Designing a nanobody against a single-stranded DNA-binding protein

How does a binder grip a surface where greasy side chains lie among charged ones, and where exposed backbone needs hydrogen-bond partners? This site poses that problem for a 122-residue nanobody. The target is a single-stranded DNA-binding protein from an unclassified member of the Bacteroidota. All structures and binding changes here are computed, not measured.

Target sequence: MEQTVNKTVNKVELTGYMGADPSVFQISKNSKKAIVRMATNENFRNKVGDWEQRTSWHNVVLWGKLAEMADAELRKGMRISVAGRLSYRKYTGKDGQERFVTEVIASEVELLKAETKVSA

Starting nanobody: QVQLVESGGGSAQPGGSLRLSCAVSGSRFLIYTMGWFRQAPGKQRELVARIRSISGDTNYADSVKGRFTISRDNGWNTVYLQSNSLKPEDSAVYYCNVARMSLSRGGYYDYWGQGTQVTVSS

Numbering runs sequentially along each chain, with no antibody scheme. Residues belong to the nanobody unless marked as the target's.

At the start, CDR1 lies along target residues E110 to K113, where a strand runs into a loop. In CDR3, M101 rests on a target helix, L103 sits between helix and strand, and R100, S102 and S104 make polar contacts with target E110. Each round makes replacements in the incumbent, the best design so far.

Q: In round 1, is the L30M/I54V variant predicted to outperform the starting design?

A: No, predicted performance is on par, and the starting design stays. In CDR1, methionine keeps leucine's backbone hydrogen bond with target L111 and its packing against target L111 and L112. In CDR2, I54 only grazes target M78, so valine's lack of a lasting contact probably costs little.

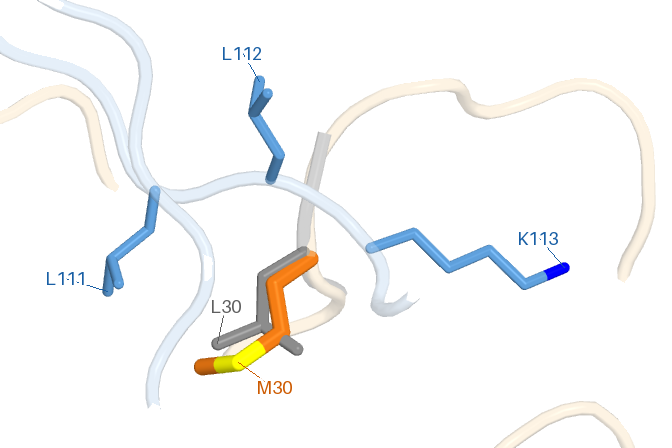
L30M is shown near target L111, L112 and K113, with the old side chain gray, the new one orange and target residues blue. Throughout, dashed lines are the polar contacts of just the one model drawn; the discussion ignores those that don't recur across predictions.

Q: In round 2, does I54W/S102F strengthen the nanobody's hold?

A: No, predicted binding gets weaker, and the pair is dropped. Tryptophan adds a large ring near target M78, while phenylalanine removes the serine that hydrogen-bonds to target E110. The variant cannot be placed reliably on the target, so the contacts do not reveal which change hurts.

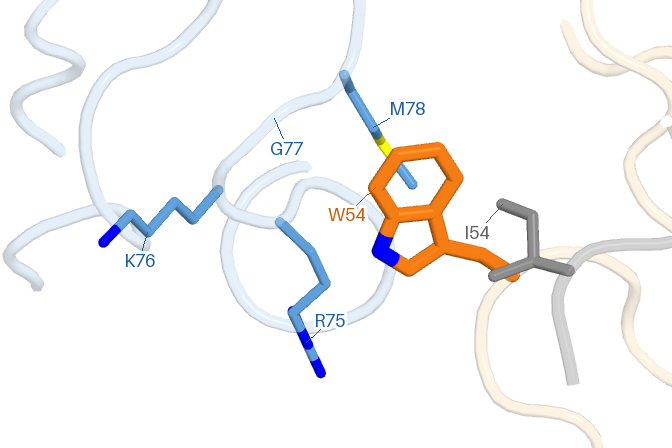
I54W is shown near target R75, K76 and M78.

Q: In round 3, could F29Y/L103I boost affinity?

A: Yes, it is predicted to, and the variant becomes the incumbent. Y29 covers target E110 and L112 as phenylalanine does. I103 keeps leucine's contacts with target M69, L74, V109 and L111 and adds packing against target E73 and E110. Next door, S104 gives up touching target E108 and gains a backbone-to-backbone hydrogen bond with target V109. Isoleucine's branching may seat the loop better against the strand, though the two replacements share the credit.

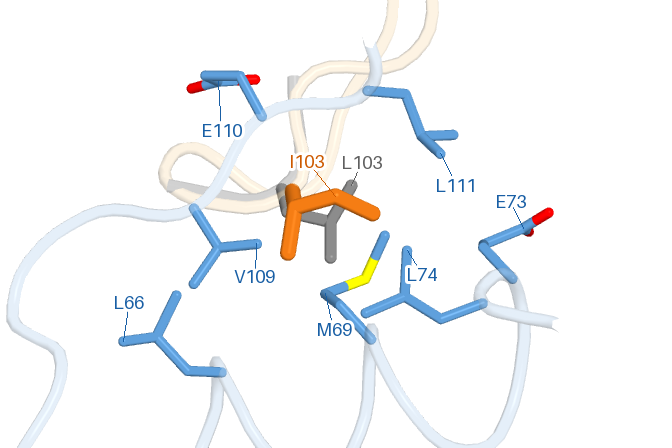
L103I is shown among target M69, E73, L74, V109, E110 and L111.

Q: In round 4, is it fair to expect R28I/I103F to outperform the incumbent?

A: No, it underperforms badly in the prediction and is discarded. R28 bonds to target K113 through its backbone, which isoleucine could in principle also do. I103 occupies the hydrophobic patch between helix and strand, where a rigid ring may not fit. No dependable structure emerges to test that inference.

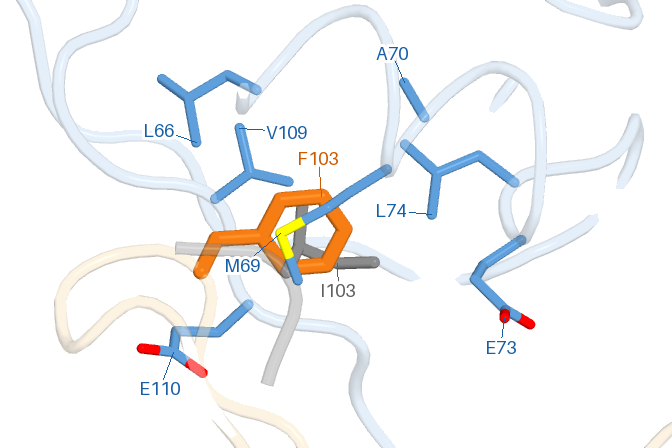
I103F is shown among target L66, M69, L74 and V109.

Q: In round 5, does L30F/S104R tighten the grip on the target?

A: No, modelled binding gets far weaker, and the incumbent stands. L30 and S104 both pair with the strand's backbone, at target L111 and V109 respectively. Larger side chains could obstruct such a close approach, but the variant's position is too uncertain to tell.

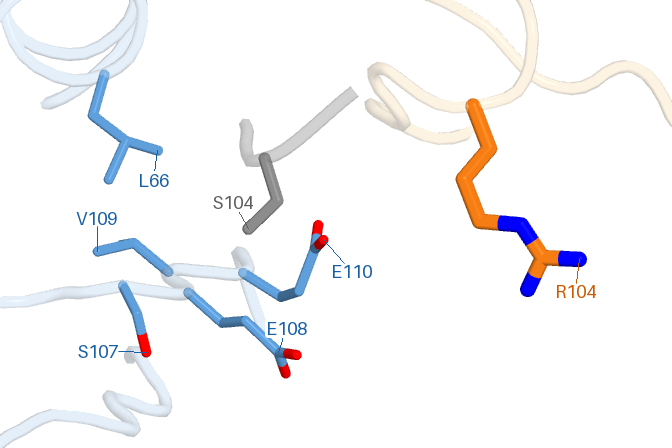
S104R is laid onto the earlier design's pose, near target E108, V109 and E110.

Q: In round 6, could M101Y/I103F raise affinity?

A: No, it is expected to reduce binding, and neither replacement is kept. Rings replace the aliphatic side chains that lie against target M69 and E73, and no clear binding arrangement results. I103F has now appeared in two losing pairs, which suggests crowding without isolating the cause.

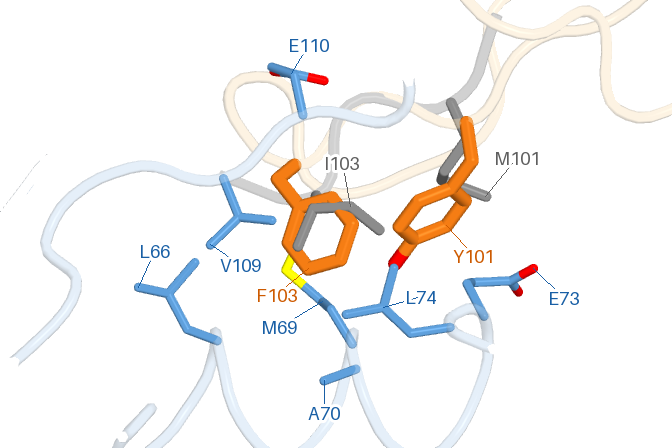
I103F and M101Y are shown near target M69, E73, L74 and V109.

Q: In round 7, does the Y29F/M101Y variant outperform the incumbent?

A: No, it is predicted to fall far short and is set aside. Its contacts cannot be read with confidence. Phenylalanine at 29 already packs against target E110 and L112 in the starting design, so suspicion leans toward tyrosine at 101, which may follow the helix surface less well than flexible methionine.

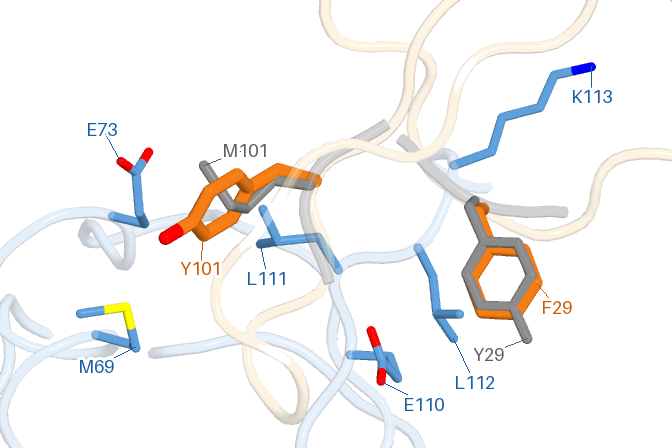
Y29F and M101Y are shown with target M69, E73, E110 and L112.

Q: In round 8, does I103V/S104E strengthen binding?

A: No, computed binding gets much weaker, so the incumbent remains. Valine offers the hydrophobic patch less surface, and glutamate puts a negative charge where serine hydrogen-bonds to target E110. Poor filling and charge repulsion are both plausible, though no reliable complex confirms either.

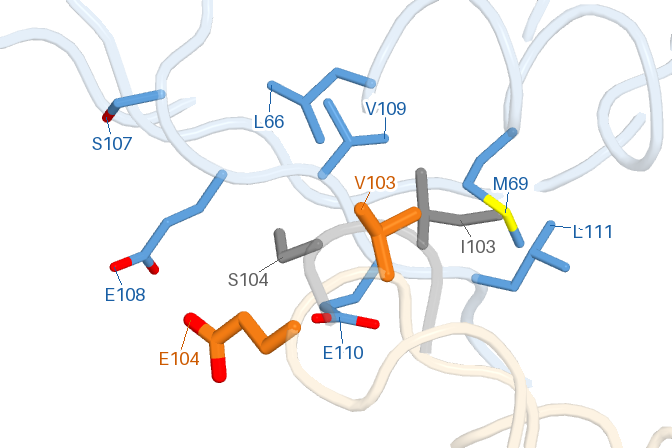
I103V and S104E are laid onto the earlier design's pose, near target M69, E108, V109 and E110.

Q: In round 9, could S27Y/S102H improve affinity?

A: No, the prediction is a steep drop, and the pair is rejected. S27 in CDR1 only brushes target K113, while S102 hydrogen-bonds to target E110. Both small residues become rings at once, and without a settled pose the loss cannot be assigned to either.

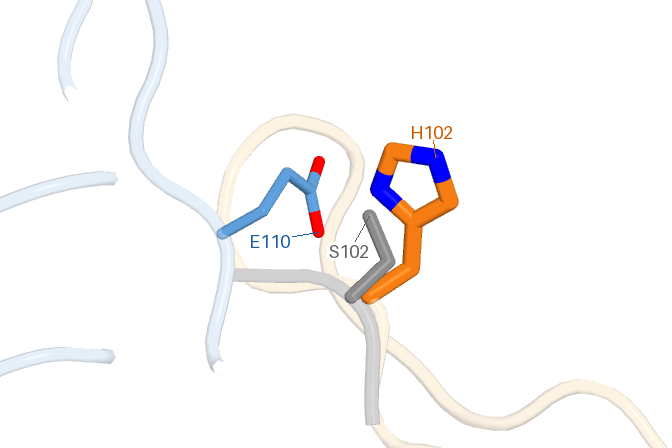
S102H is shown beside target E110.

Q: In round 10, is it fair to say that R28K/M101L outperforms the incumbent?

A: Yes, it does in the prediction, and both replacements carry forward. K28 preserves the positive charge and the backbone bond with target K113. L101 lies against target M69 and E73 as methionine does, while I103 stops packing against target E73. Leucine may lose less freedom on binding, but the contacts themselves do not explain the gain.

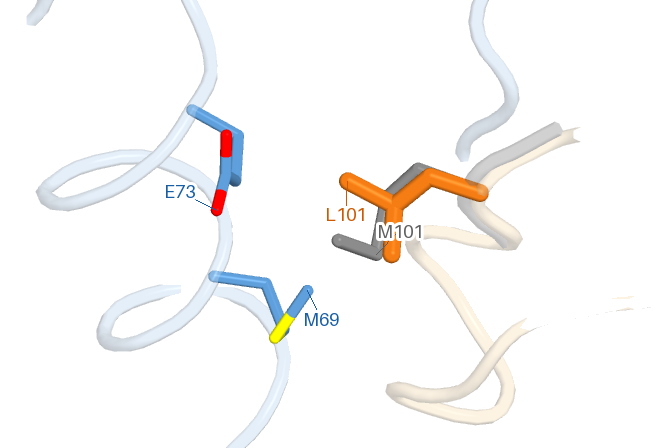
M101L is shown beside target M69 and E73.

Q: In round 11, does S27H/S102G give a firmer hold?

A: No, predicted binding is far weaker, and the incumbent is unchanged. Histidine adds bulk near target K113. Glycine removes the hydroxyl beside target E110 and may loosen CDR3. Either could matter, as the model finds no convincing placement.

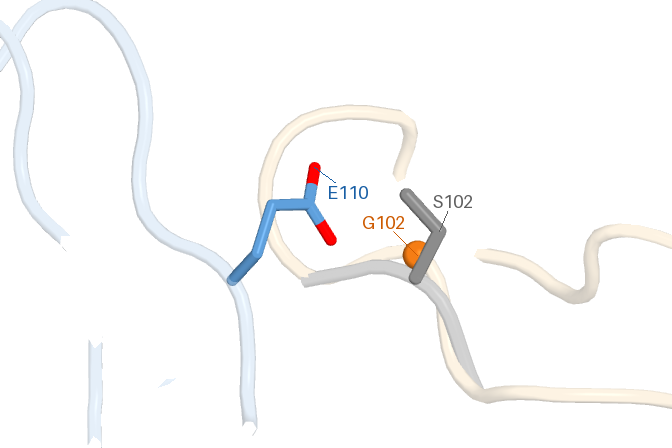
S102G is shown beside target E110.

Q: In round 12, could Y29D/L101I boost binding?

A: No, it is expected to reduce binding sharply and is dropped. Aspartate replaces the ring covering target E110 and L112 with a charge that the glutamate should repel. Isoleucine changes the shape presented to target M69 and E73. Repulsion is the simpler inference, but the new contacts are unresolved.

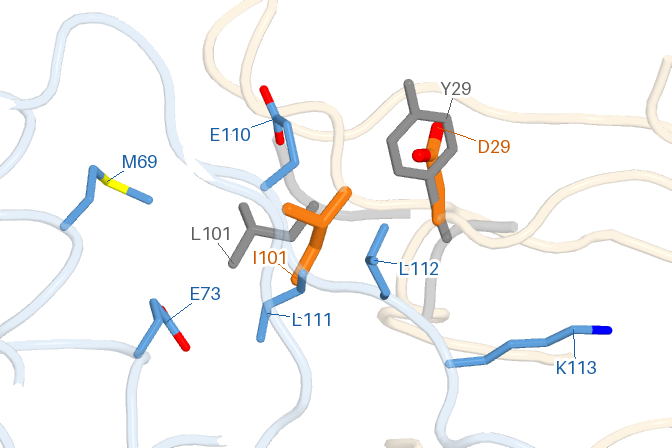
L101I and Y29D are laid onto the earlier design's pose, near target M69, E73, E110 and L112.

Q: In round 13, does the S27T/Y109E variant outperform the incumbent?

A: Yes, it is predicted to bind better and takes over. Where serine only skims target K113, T27 makes a backbone hydrogen bond to it, and K28 gains packing against target L112. The nanobody's position 109, in CDR3, has no lasting target contact before or after. A snugger CDR1 is the visible change, although an indirect effect of Y109E remains possible.

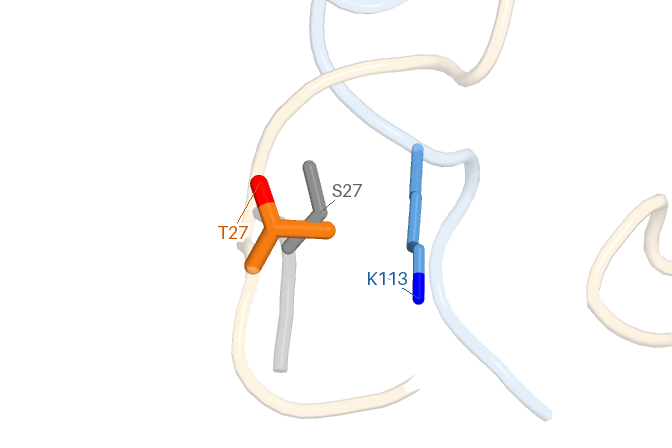
S27T is shown beside target K113.

Q: In round 14, does Y29R/G106S strengthen the hold on the target?

A: No, modelled binding gets far weaker, and neither replacement stays. R29 forms a salt bridge with target E110, and S106 in CDR3 packs against target M69, which glycine hardly reaches. However, R100 loses its own bridge to target E110, and positions 28 and 29 both lose their packing against target L112. The new ion pair seems merely to displace an old one at the cost of hydrophobic contact.

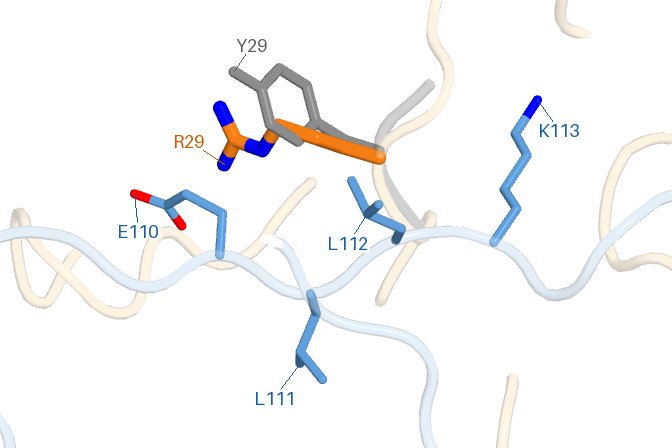
Y29R is shown near target E110 and L112.

Q: In round 15, could I54Y/S102H increase affinity?

A: Yes, predicted binding improves, making this the incumbent. Where isoleucine just reaches target M78, Y54 packs against target R75 and M78 and hydrogen-bonds to the backbone of target K76. H102 gives up serine's hydrogen bond and only brushes target M69 and E110. The CDR2 gain plausibly outweighs that loss. Since histidine is tolerated here, S27Y becomes the likelier culprit in round 9, though the surrounding sequence differs.

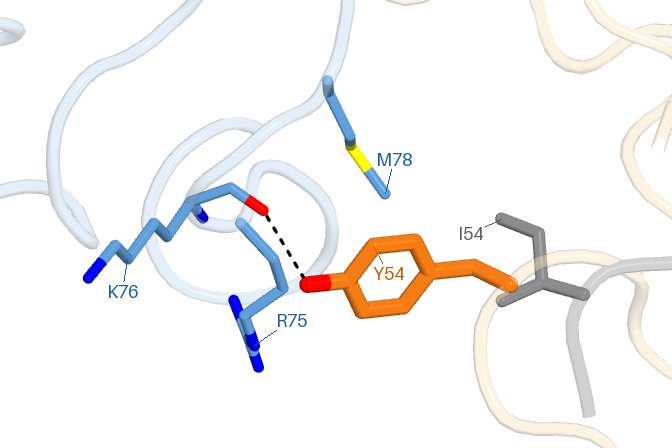
I54Y is shown with target R75, K76 and M78.

Q: In round 16, is Y29R/L30T expected to outperform the incumbent?

A: No, it is predicted to underperform by a wide margin and is discarded. Arginine again removes the ring over target L112, and threonine puts a shorter, more polar group where leucine meets target L111 and L112. Lost hydrophobic packing is a reasonable guess, with no trustworthy structure to check it against.

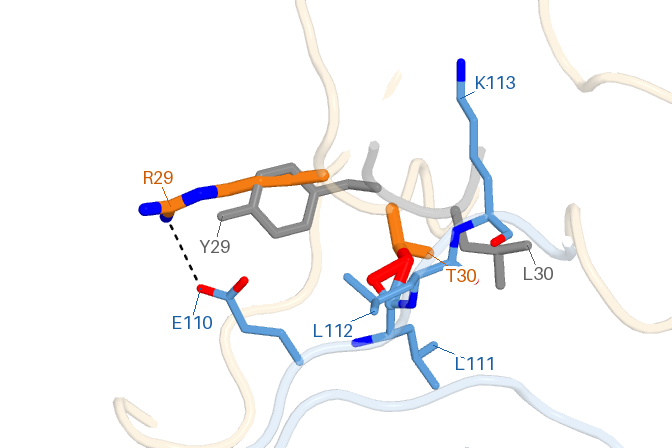
L30T and Y29R are shown near target E110, L111 and L112.

Q: In round 17, does R100L/L101K make binding stronger?

A: No, computed binding gets much weaker, and the incumbent holds. L100 loses arginine's salt bridge with target E110. K101 gains one with target E73 but no longer covers target M69. Nearby, I103 trades target L74 for target E73, and S104 picks up target E108. As in round 14, a new salt bridge apparently cannot repay the loss of an existing one along with hydrophobic packing.

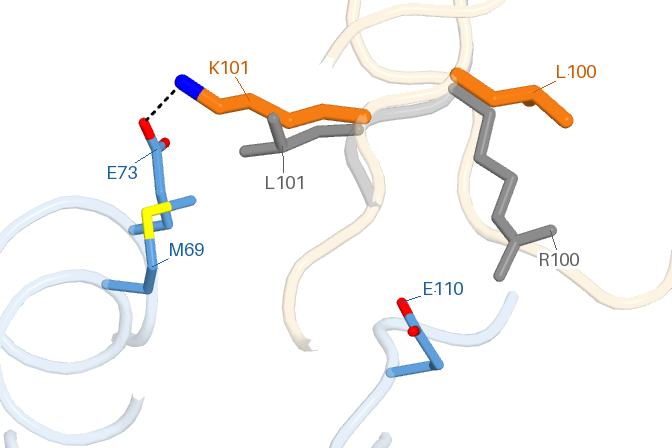
L101K and R100L are shown with target M69, E73 and E110.

The best design overall comes from round 15 and is predicted to bind far better than the start. It carries S27T/R28K/F29Y/I54Y/M101L/S102H/L103I/Y109E, and its interface is modelled with confidence.

Final nanobody: QVQLVESGGGSAQPGGSLRLSCAVSGTKYLIYTMGWFRQAPGKQRELVARIRSYSGDTNYADSVKGRFTISRDNGWNTVYLQSNSLKPEDSAVYYCNVARLHISRGGYEDYWGQGTQVTVSS

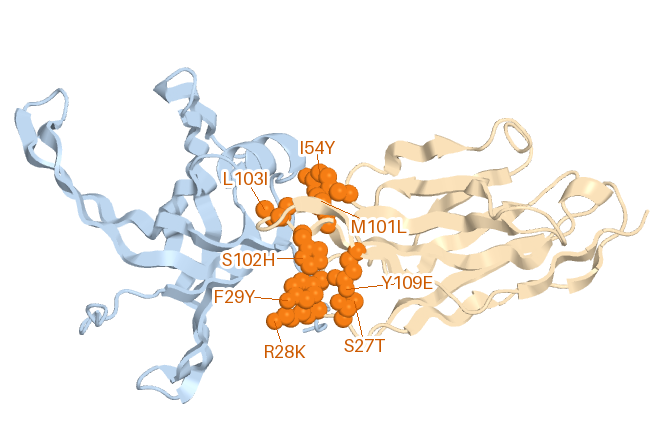
The whole final complex is shown with the target pale blue, the nanobody pale orange and side chains that differ from the start as orange spheres.

What does this target want from a binder? Replacements come in pairs throughout, so preferences at single positions are inferences. The predictions favor a medium-sized aliphatic core, with leucine at 101 against target M69 and E73 and isoleucine at 103 between helix and strand. Around it they favor backbone pairing, from K28 to target K113, from L30 to target L111 and from a small S104 to target V109. Position 29 does best with a ring over target E110 and L112, and position 30 with leucine or methionine.

At the rim, the predictions favor tyrosine at 54 against the target's R75 to M78 stretch, and R100 paired with target E110. In the final model, Y32 and R52 also engage target E73, and framework N77 hydrogen-bonds to target K113. Threonine suits position 27, and position 102 accepts serine or histidine.

The predictions disfavor designs with rings at 27, 101 or 103, charges at 29 or 104, or new salt bridges bought at the expense of established pairing and hydrophobic contact.